Fitting a nanobody to a GIY-YIG nuclease family protein

This site on a GIY-YIG nuclease family protein from Xanthomonadaceae posed a mixed chemical problem. Hydrophobic side chains lay among arginines, lysines and histidines, so a binder had to cover an oily surface without stranding its polar neighbors. The structures and binding outcomes described here were all computer predictions, not measurements.

Target sequence: MSTKLSTLRESPITVYVLELQDGCYYVGQSCKFRERIYQHFTNKGSAWTRLHPPVKVICAKTVKTRDWKVAERIENRLTIFLMRHHGWTRVRGGFWSNTCEISTARNLEHHNKHSVIESGKRSSLPTNSGGGV

Starting nanobody: QVQLVESGGGLVQAGDSLRLSCAASGLTFSDAEMGWFRQAPGREREFVASINWLDLTFYGTDSVKGRFAISRDNAKNTMYLQMNSLKPEDTAVYYCAAEDEEGDDDGYSYWGQGTQVTVSS

Folding the sequences together gives this model.
Amino acid sequence: MSTKLSTLRESPITVYVLELQDGCYYVGQSCKFRERIYQHFTNKGSAWTRLHPPVKVICAKTVKTRDWKVAERIENRLTIFLMRHHGWTRVRGGFWSNTCEISTARNLEHHNKHSVIESGKRSSLPTNSGGGV
Amino acid sequence: QVQLVESGGGLVQAGDSLRLSCAASGLTFSDAEMGWFRQAPGREREFVASINWLDLTFYGTDSVKGRFAISRDNAKNTMYLQMNSLKPEDTAVYYCAAEDEEGDDDGYSYWGQGTQVTVSS
Repeated sequence: MSTKLSTLRESPITVYVLELQDGCYYVGQSCKFRERIYQHFTNKGSAWTRLHPPVKVICAKTVKTRDWKVAERIENRLTIFLMRHHGWTRVRGGFWSNTCEISTARNLEHHNKHSVIESGKRSSLPTNSGGGV
Repeated sequence: QVQLVESGGGLVQAGDSLRLSCAASGLTFSDAEMGWFRQAPGREREFVASINWLDLTFYGTDSVKGRFAISRDNAKNTMYLQMNSLKPEDTAVYYCAAEDEEGDDDGYSYWGQGTQVTVSS
């Protein structure tokens, strides 16, 4: 695998999931994880976590490489996983960080995530309290 | 080539337990999202449970929640479904499935052949 020098970070990258108020979730990445979490919890995070204040960090994983493009792929994959199970309207992260539902749906279509959009037409989550979130 | 093989199905009485296994090869198991689905005759295939590479788990319906438990063992490249307090309504062919680790969203890309679970009243 070829890794471009311009994508390497100087410190380890953490991919993480926040449980938010209103049954919402946020997926992010940071090479300054503790500072970034503090920002989210003090209303200085993303637009999504300001709309839906965070409740807790439900998982975090340090990526085995410092290549932020690898971390981005993991972040996107995790975002899609959560969207599939919680409904895409309640989850933001990675390529789908825009709070606007129309923009998010179009970006999901652009990335060939049609099955995620179809499952979200009805808010019938497989299990809300039994999952590991 | 990815291969998923289910085992552990059988005929049991209502109230019994069964543990299904799904042995996986040809994929990086520790990085996979995997799941269980089931299909009864004349019905659409139904999502039962899933587990991802961070051990986050989800369950399909309230009827299986609290009775079924999904787990995995990376050392054995095997996913499990512990099914307790079985009911006749759980009678189905159970399939394991795995998502492509590259993050494609065409749903689960790999499927096993299925194992029959029959619960008699």

Numbering ran sequentially along each chain, without an antibody scheme. Initially, the nanobody's CDR2 loop covered target Leu78, Phe81 and His85. Binder Glu33 in CDR1 and Glu99 in CDR3 formed salt bridges with target Arg84, while CDR3 also reached target Lys113, Ser115 and Val116. Each trial mutated the parent sequence, meaning the best nanobody so far.

Trial 1 changed tryptophan 53 to tyrosine, leucine 56 to phenylalanine, threonine 57 to tyrosine and glutamate 99 to glutamine. Predicted affinity decreased. Trp53 had rested against target Arg77 and Leu78, and Leu56 against Phe81, but the variant could not be placed reliably, leaving the cause unresolved.

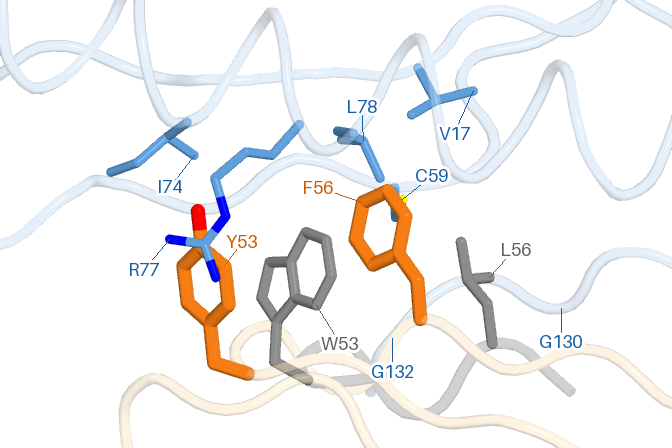
Leucine 56 to phenylalanine and tryptophan 53 to tyrosine, with old side chains gray, new ones orange, and target residues including Cys59, Arg77 and Leu78 blue. These views use one predicted model apiece and draw its polar contacts as dashes; the text counts only contacts that most of the models share.

Trial 2 changed glutamate 99 to isoleucine, and predicted affinity increased. The salt bridge to target Arg84 gave way to a glancing contact, the nanobody shifted, and binder Asp105 stopped packing against target Val116. These losses did not explain the gain. Ile99 entered the parent sequence.

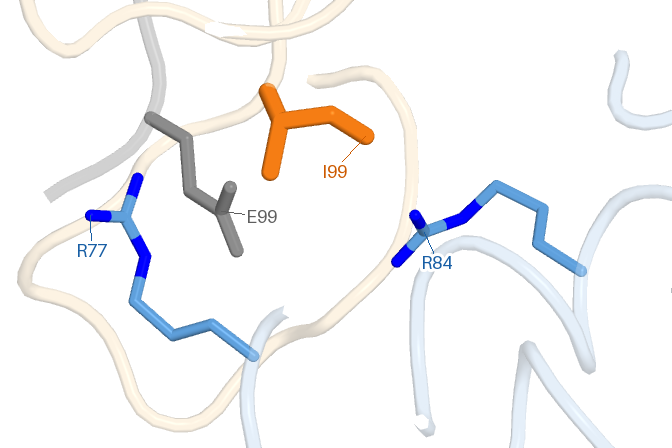
Glutamate 99 to isoleucine, beside target Arg77 and Arg84.

Trial 3 combined phenylalanine 29 to asparagine, glutamate 33 to leucine, asparagine 52 to aspartate and leucine 56 to isoleucine. Predicted affinity decreased sharply, and no dependable pose emerged. The latter three positions had all touched target Phe81, and leucine could not replace Glu33's salt bridge, so several causes were plausible.

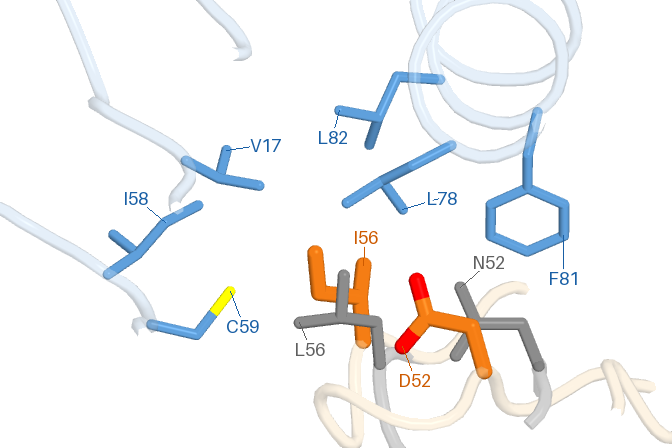
Leucine 56 to isoleucine and asparagine 52 to aspartate, near target Cys59, Leu78 and Phe81.

In trial 4, leucine 54 to alanine decreased predicted affinity. This CDR2 leucine had packed against target Lys61 and Leu78, whereas alanine, in a shifted pose, only grazed them and Cys59. A methyl group was probably too short to cover that surface.

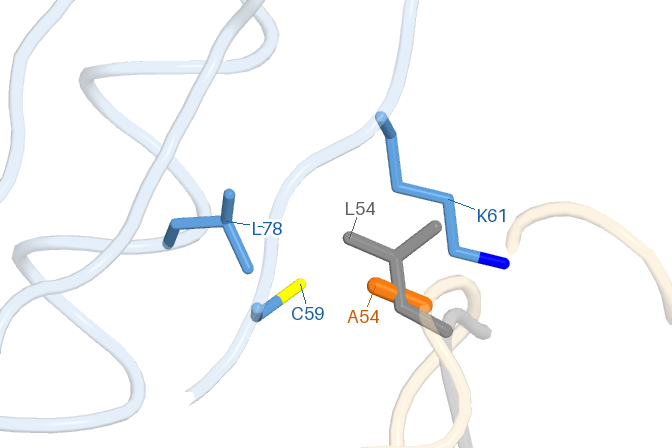
Leucine 54 to alanine, with target Cys59, Lys61 and Leu78.

Trial 5 paired tryptophan 53 to phenylalanine with phenylalanine 58 to histidine, and predicted affinity increased. In CDR2, Phe53 stayed against target Arg77 but exchanged Leu78 for Ile74. His58 gave up target His86, kept His85 and hydrogen-bonded to its backbone. As the pose moved, binder Glu33 gained a hydrogen bond to His85, Ile99 settled against Arg84, and Glu101 against Arg77. Both mutations were carried forward, their separate contributions unknown.

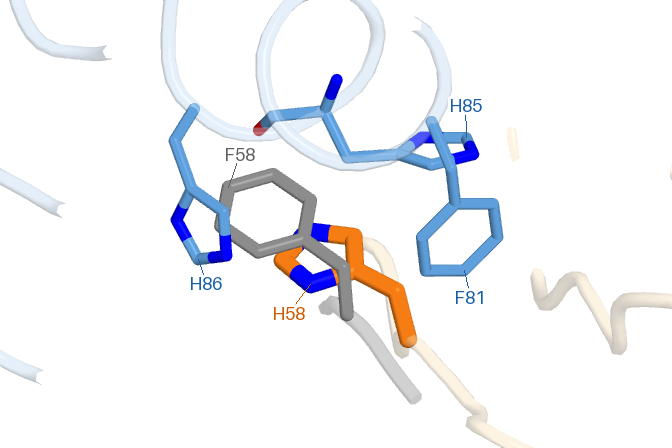
Phenylalanine 58 to histidine, with target Phe81, His85 and His86.

Trial 6 introduced aspartate 31 to threonine, glutamate 33 to histidine, histidine 58 to lysine and serine 109 to tyrosine. A large decrease in predicted affinity followed. The two CDR1 acids had paired with target Arg77 and Arg84. Removing them while adding lysine probably suited this basic surface poorly, though the new contacts were uncertain.

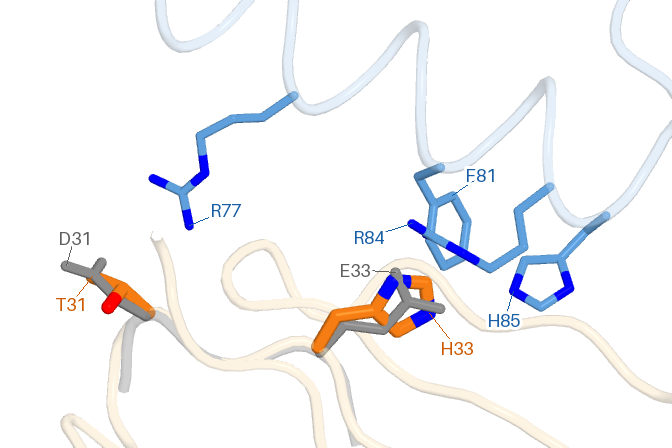
Glutamate 33 to histidine and aspartate 31 to threonine, overlaid on the parent pose near target Arg77 and Arg84.

Trial 7 changed phenylalanine 53 to aspartate, histidine 58 to serine, isoleucine 99 to tryptophan and aspartate 106 to glutamine. Predicted affinity decreased steeply. Asp53 traded packing for a salt bridge with target Arg77, while Ser58 still met His85 and Trp99 still met Arg84. In CDR3, Asp106 had nestled against target Lys113 through Ser115, hydrogen-bonding to the backbone there, but Gln106 made no lasting contact. Losing that anchor may have contributed.

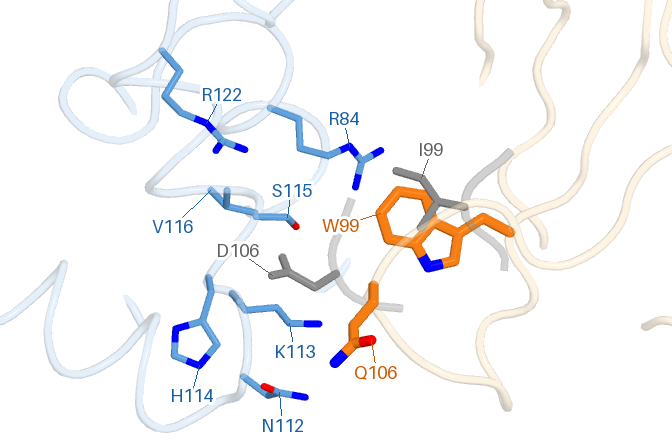
Aspartate 106 to glutamine and isoleucine 99 to tryptophan, with target Arg84, Lys113, His114 and Ser115.

In trial 8, asparagine 52 to valine with histidine 58 to valine greatly decreased predicted affinity. Asn52 had touched target Phe81, and His58 had bonded to the His85 backbone. Valine's short, branched side chain offered no hydrogen bond, but without a trustworthy pose neither mutation could be singled out.

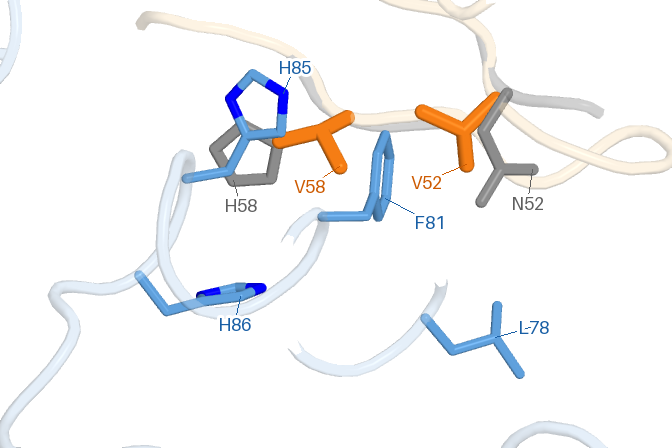
Histidine 58 to valine and asparagine 52 to valine, overlaid on the parent pose near target Phe81 and His85.

Trial 9, aspartate 105 to serine, left predicted affinity essentially unchanged. Both CDR3 residues merely brushed target Lys113, suggesting that this charge mattered little. A shift brought binder Leu56 against target Cys59, but the parent sequence was retained.

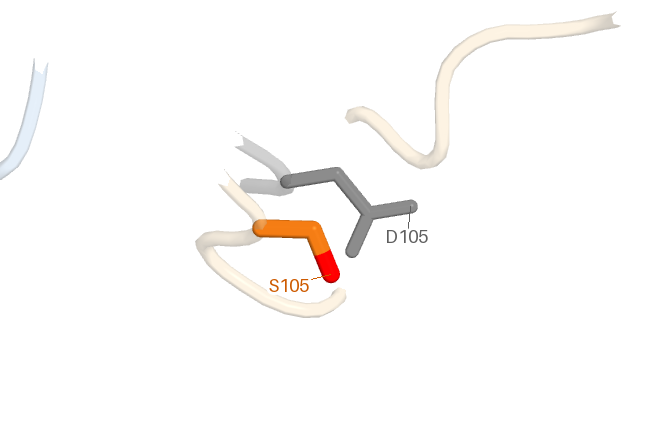
Aspartate 105 to serine, with no target residue near enough to draw.

Trial 10 combined phenylalanine 53 to glutamine, histidine 58 to leucine, aspartate 105 to valine and aspartate 106 to threonine. Predicted affinity decreased substantially. Residues facing target Ile74, His85 and Ser115 had been replaced together, and the resulting placement was too uncertain to interpret.

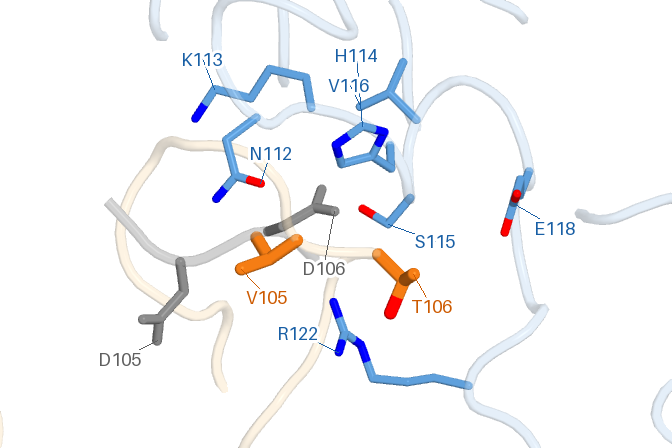
Aspartate 106 to threonine and aspartate 105 to valine, overlaid on the parent pose near target Lys113, His114 and Ser115.

Trial 11 changed histidine 58 to asparagine, and predicted affinity decreased sharply. Asparagine touched target Phe81 and hydrogen-bonded to His85, though no longer to its backbone. The nanobody shifted, and despite new contacts elsewhere, its Asp31 and Glu33 lost their salt bridges to Arg77 and Arg84. The smaller residue apparently disturbed the seating of CDR1.

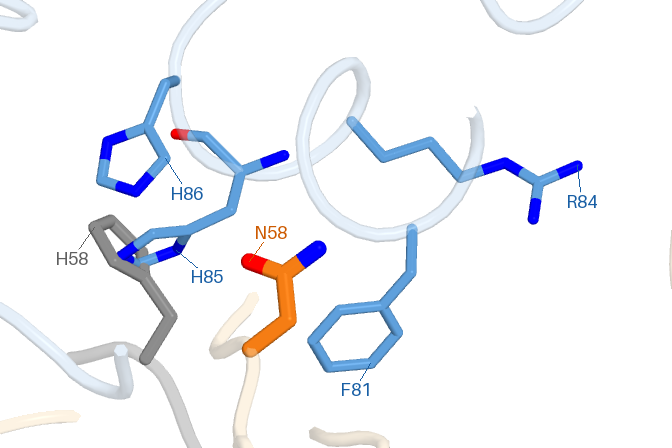
Histidine 58 to asparagine, among target Phe81, Arg84, His85 and His86.

Trial 12 introduced leucine 56 to isoleucine, histidine 58 to methionine, glutamate 102 to lysine and aspartate 105 to serine. Predicted affinity increased. Ile56 kept target Phe81 and added Cys59 and Leu78, while Met58 exchanged a hydrogen bond for packing across Phe81, His85 and His86. Lys102 had no stable contact and Ser105 only skimmed Lys113, so broader CDR2 packing was the likeliest explanation, though it was not isolated. All four joined the parent sequence.

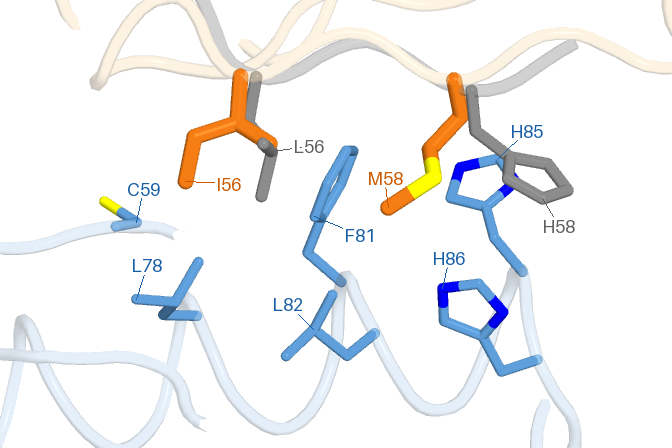
Histidine 58 to methionine and leucine 56 to isoleucine, with target Cys59, Leu78, Phe81 and His85.

Trial 13 changed phenylalanine 53 to glycine, methionine 58 to alanine, isoleucine 99 to valine and aspartate 106 to glutamate. The decrease in predicted affinity was large. Side chains facing target Ile74, Phe81 and Arg84 shrank, and the acid facing Ser115 lengthened. Lost packing was plausible, but no reliable pose confirmed it.

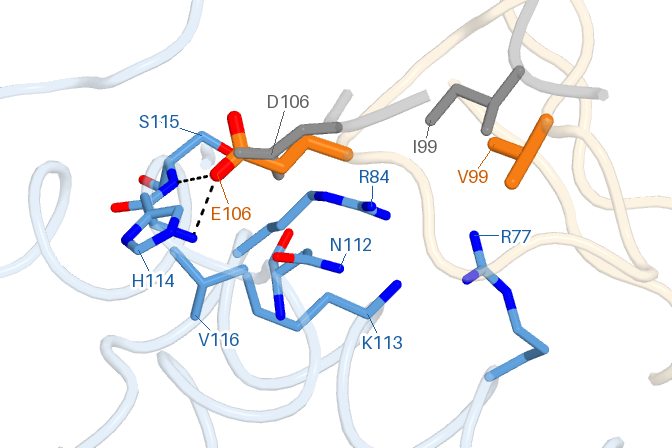
Aspartate 106 to glutamate and isoleucine 99 to valine, near target Arg84, His114 and Ser115.

In trial 14, glutamate 33 to aspartate with serine 50 to asparagine decreased predicted affinity. Glu33 had engaged target Phe81, Arg84 and His85, whereas the shorter acid paired with Arg77 in a shifted pose. In CDR2, Asn50 leaned on Phe81 without serine's hydrogen bond to His85. Preserving charge was seemingly not enough.

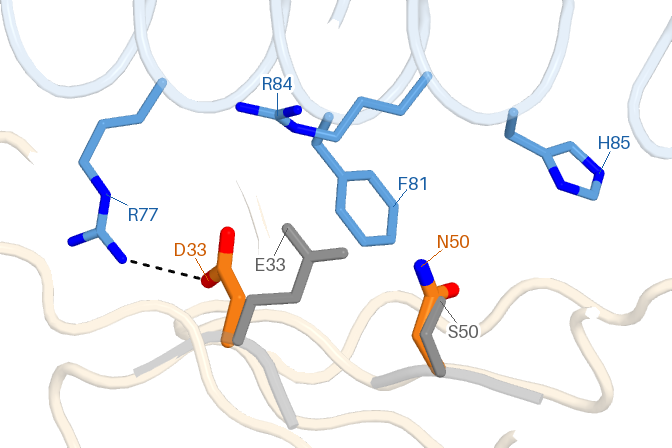
Glutamate 33 to aspartate and serine 50 to asparagine, with target Arg77, Phe81, Arg84 and His85.

Trial 15 combined glutamate 33 to phenylalanine, phenylalanine 53 to glutamate, methionine 58 to threonine and aspartate 106 to tyrosine. Predicted affinity decreased. In a rearranged interface, Phe33 covered target Arg77, Leu78 and Phe81, and Glu53 paired with Arg73 and Arg77. Those gains apparently failed to offset losing the Arg84 salt bridge, the His86 contact and the bonds to His114 and Ser115.

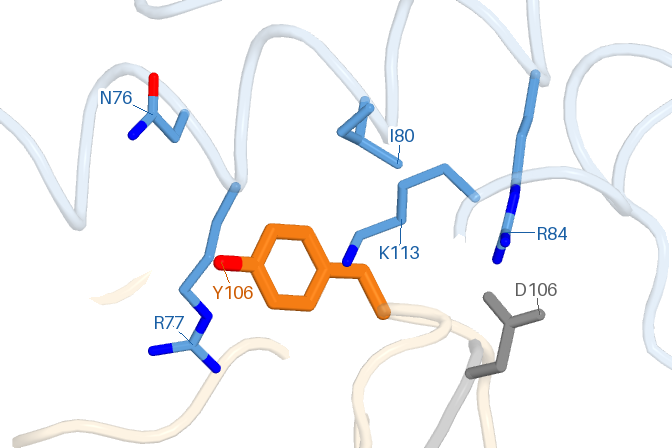
Aspartate 106 to tyrosine, with the old binder overlaid on the new pose near target Arg84 and Lys113.

Trial 16, phenylalanine 53 to tyrosine, greatly decreased predicted affinity. The ring remained against target Arg77, but packing against Ile74 became a hydrogen bond to its backbone. Stripping water from the added hydroxyl may have cost more than that bond returned.

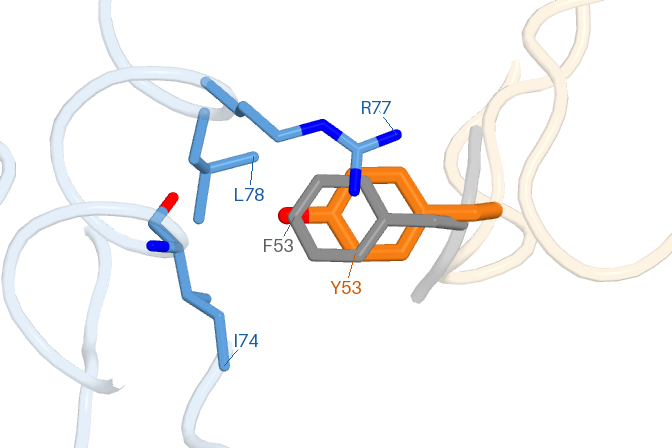
Phenylalanine 53 to tyrosine, beside target Ile74, Arg77 and Leu78.

Trial 17 paired phenylalanine 53 to leucine with tyrosine 108 to valine, and predicted affinity decreased steeply. Leu53 kept target Ile74 but lost Arg77, while Val108 in CDR3 lacked tyrosine's faint contacts with Arg84 and His85. The pose moved, breaking binder Asp31's backbone bond to Arg77 and Glu33's salt bridge and Phe81 contact. Either ring might have helped position the nanobody.

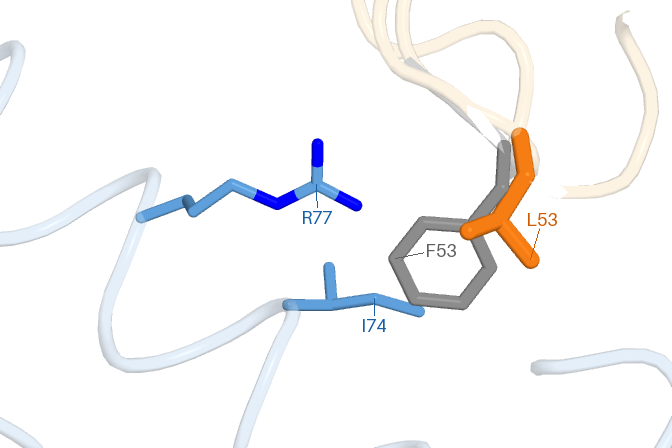
Phenylalanine 53 to leucine, with the old binder overlaid on the new pose near target Ile74 and Arg77.

The best design came from trial 12 and carried Phe53, Ile56, Met58, Ile99, Lys102 and Ser105. Its interface was confidently modelled, and its predicted affinity was far above that of the starting nanobody.

Final sequence: QVQLVESGGGLVQAGDSLRLSCAASGLTFSDAEMGWFRQAPGREREFVASINFLDITMYGTDSVKGRFAISRDNAKNTMYLQMNSLKPEDTAVYYCAAIDEKGDSDGYSYWGQGTQVTVSS

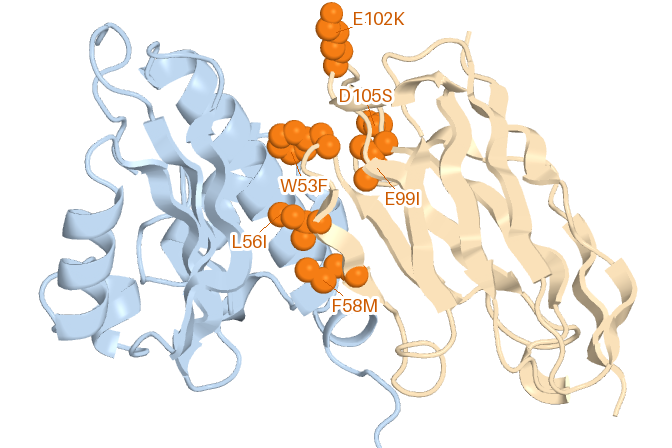
The final complex, with the target pale blue, the binder pale orange and side chains differing from the start as orange spheres.

The predictions favored a hydrophobic CDR2 face: phenylalanine at 53 against target Ile74 and Arg77, leucine at 54 against Leu78, isoleucine at 56 across Cys59, Leu78 and Phe81, and methionine at 58 across Phe81, His85 and His86. Around it, the best design retained well-placed polar groups, with binder Glu33 reaching target Arg84 and His85, Ser50 bonding to His85, and Asp106 holding the backbone of His114 and Ser115. At binder position 99, isoleucine was preferred to a second acid beside Arg84, while position 105 tolerated losing its charge.

The clearest things to avoid were tyrosine at 53, alanine at 54 and asparagine at 58, each of which decreased predicted affinity alone. Replacing Glu33, Asn52 or Asp106 was also disfavored, although those positions were only ever mutated alongside others.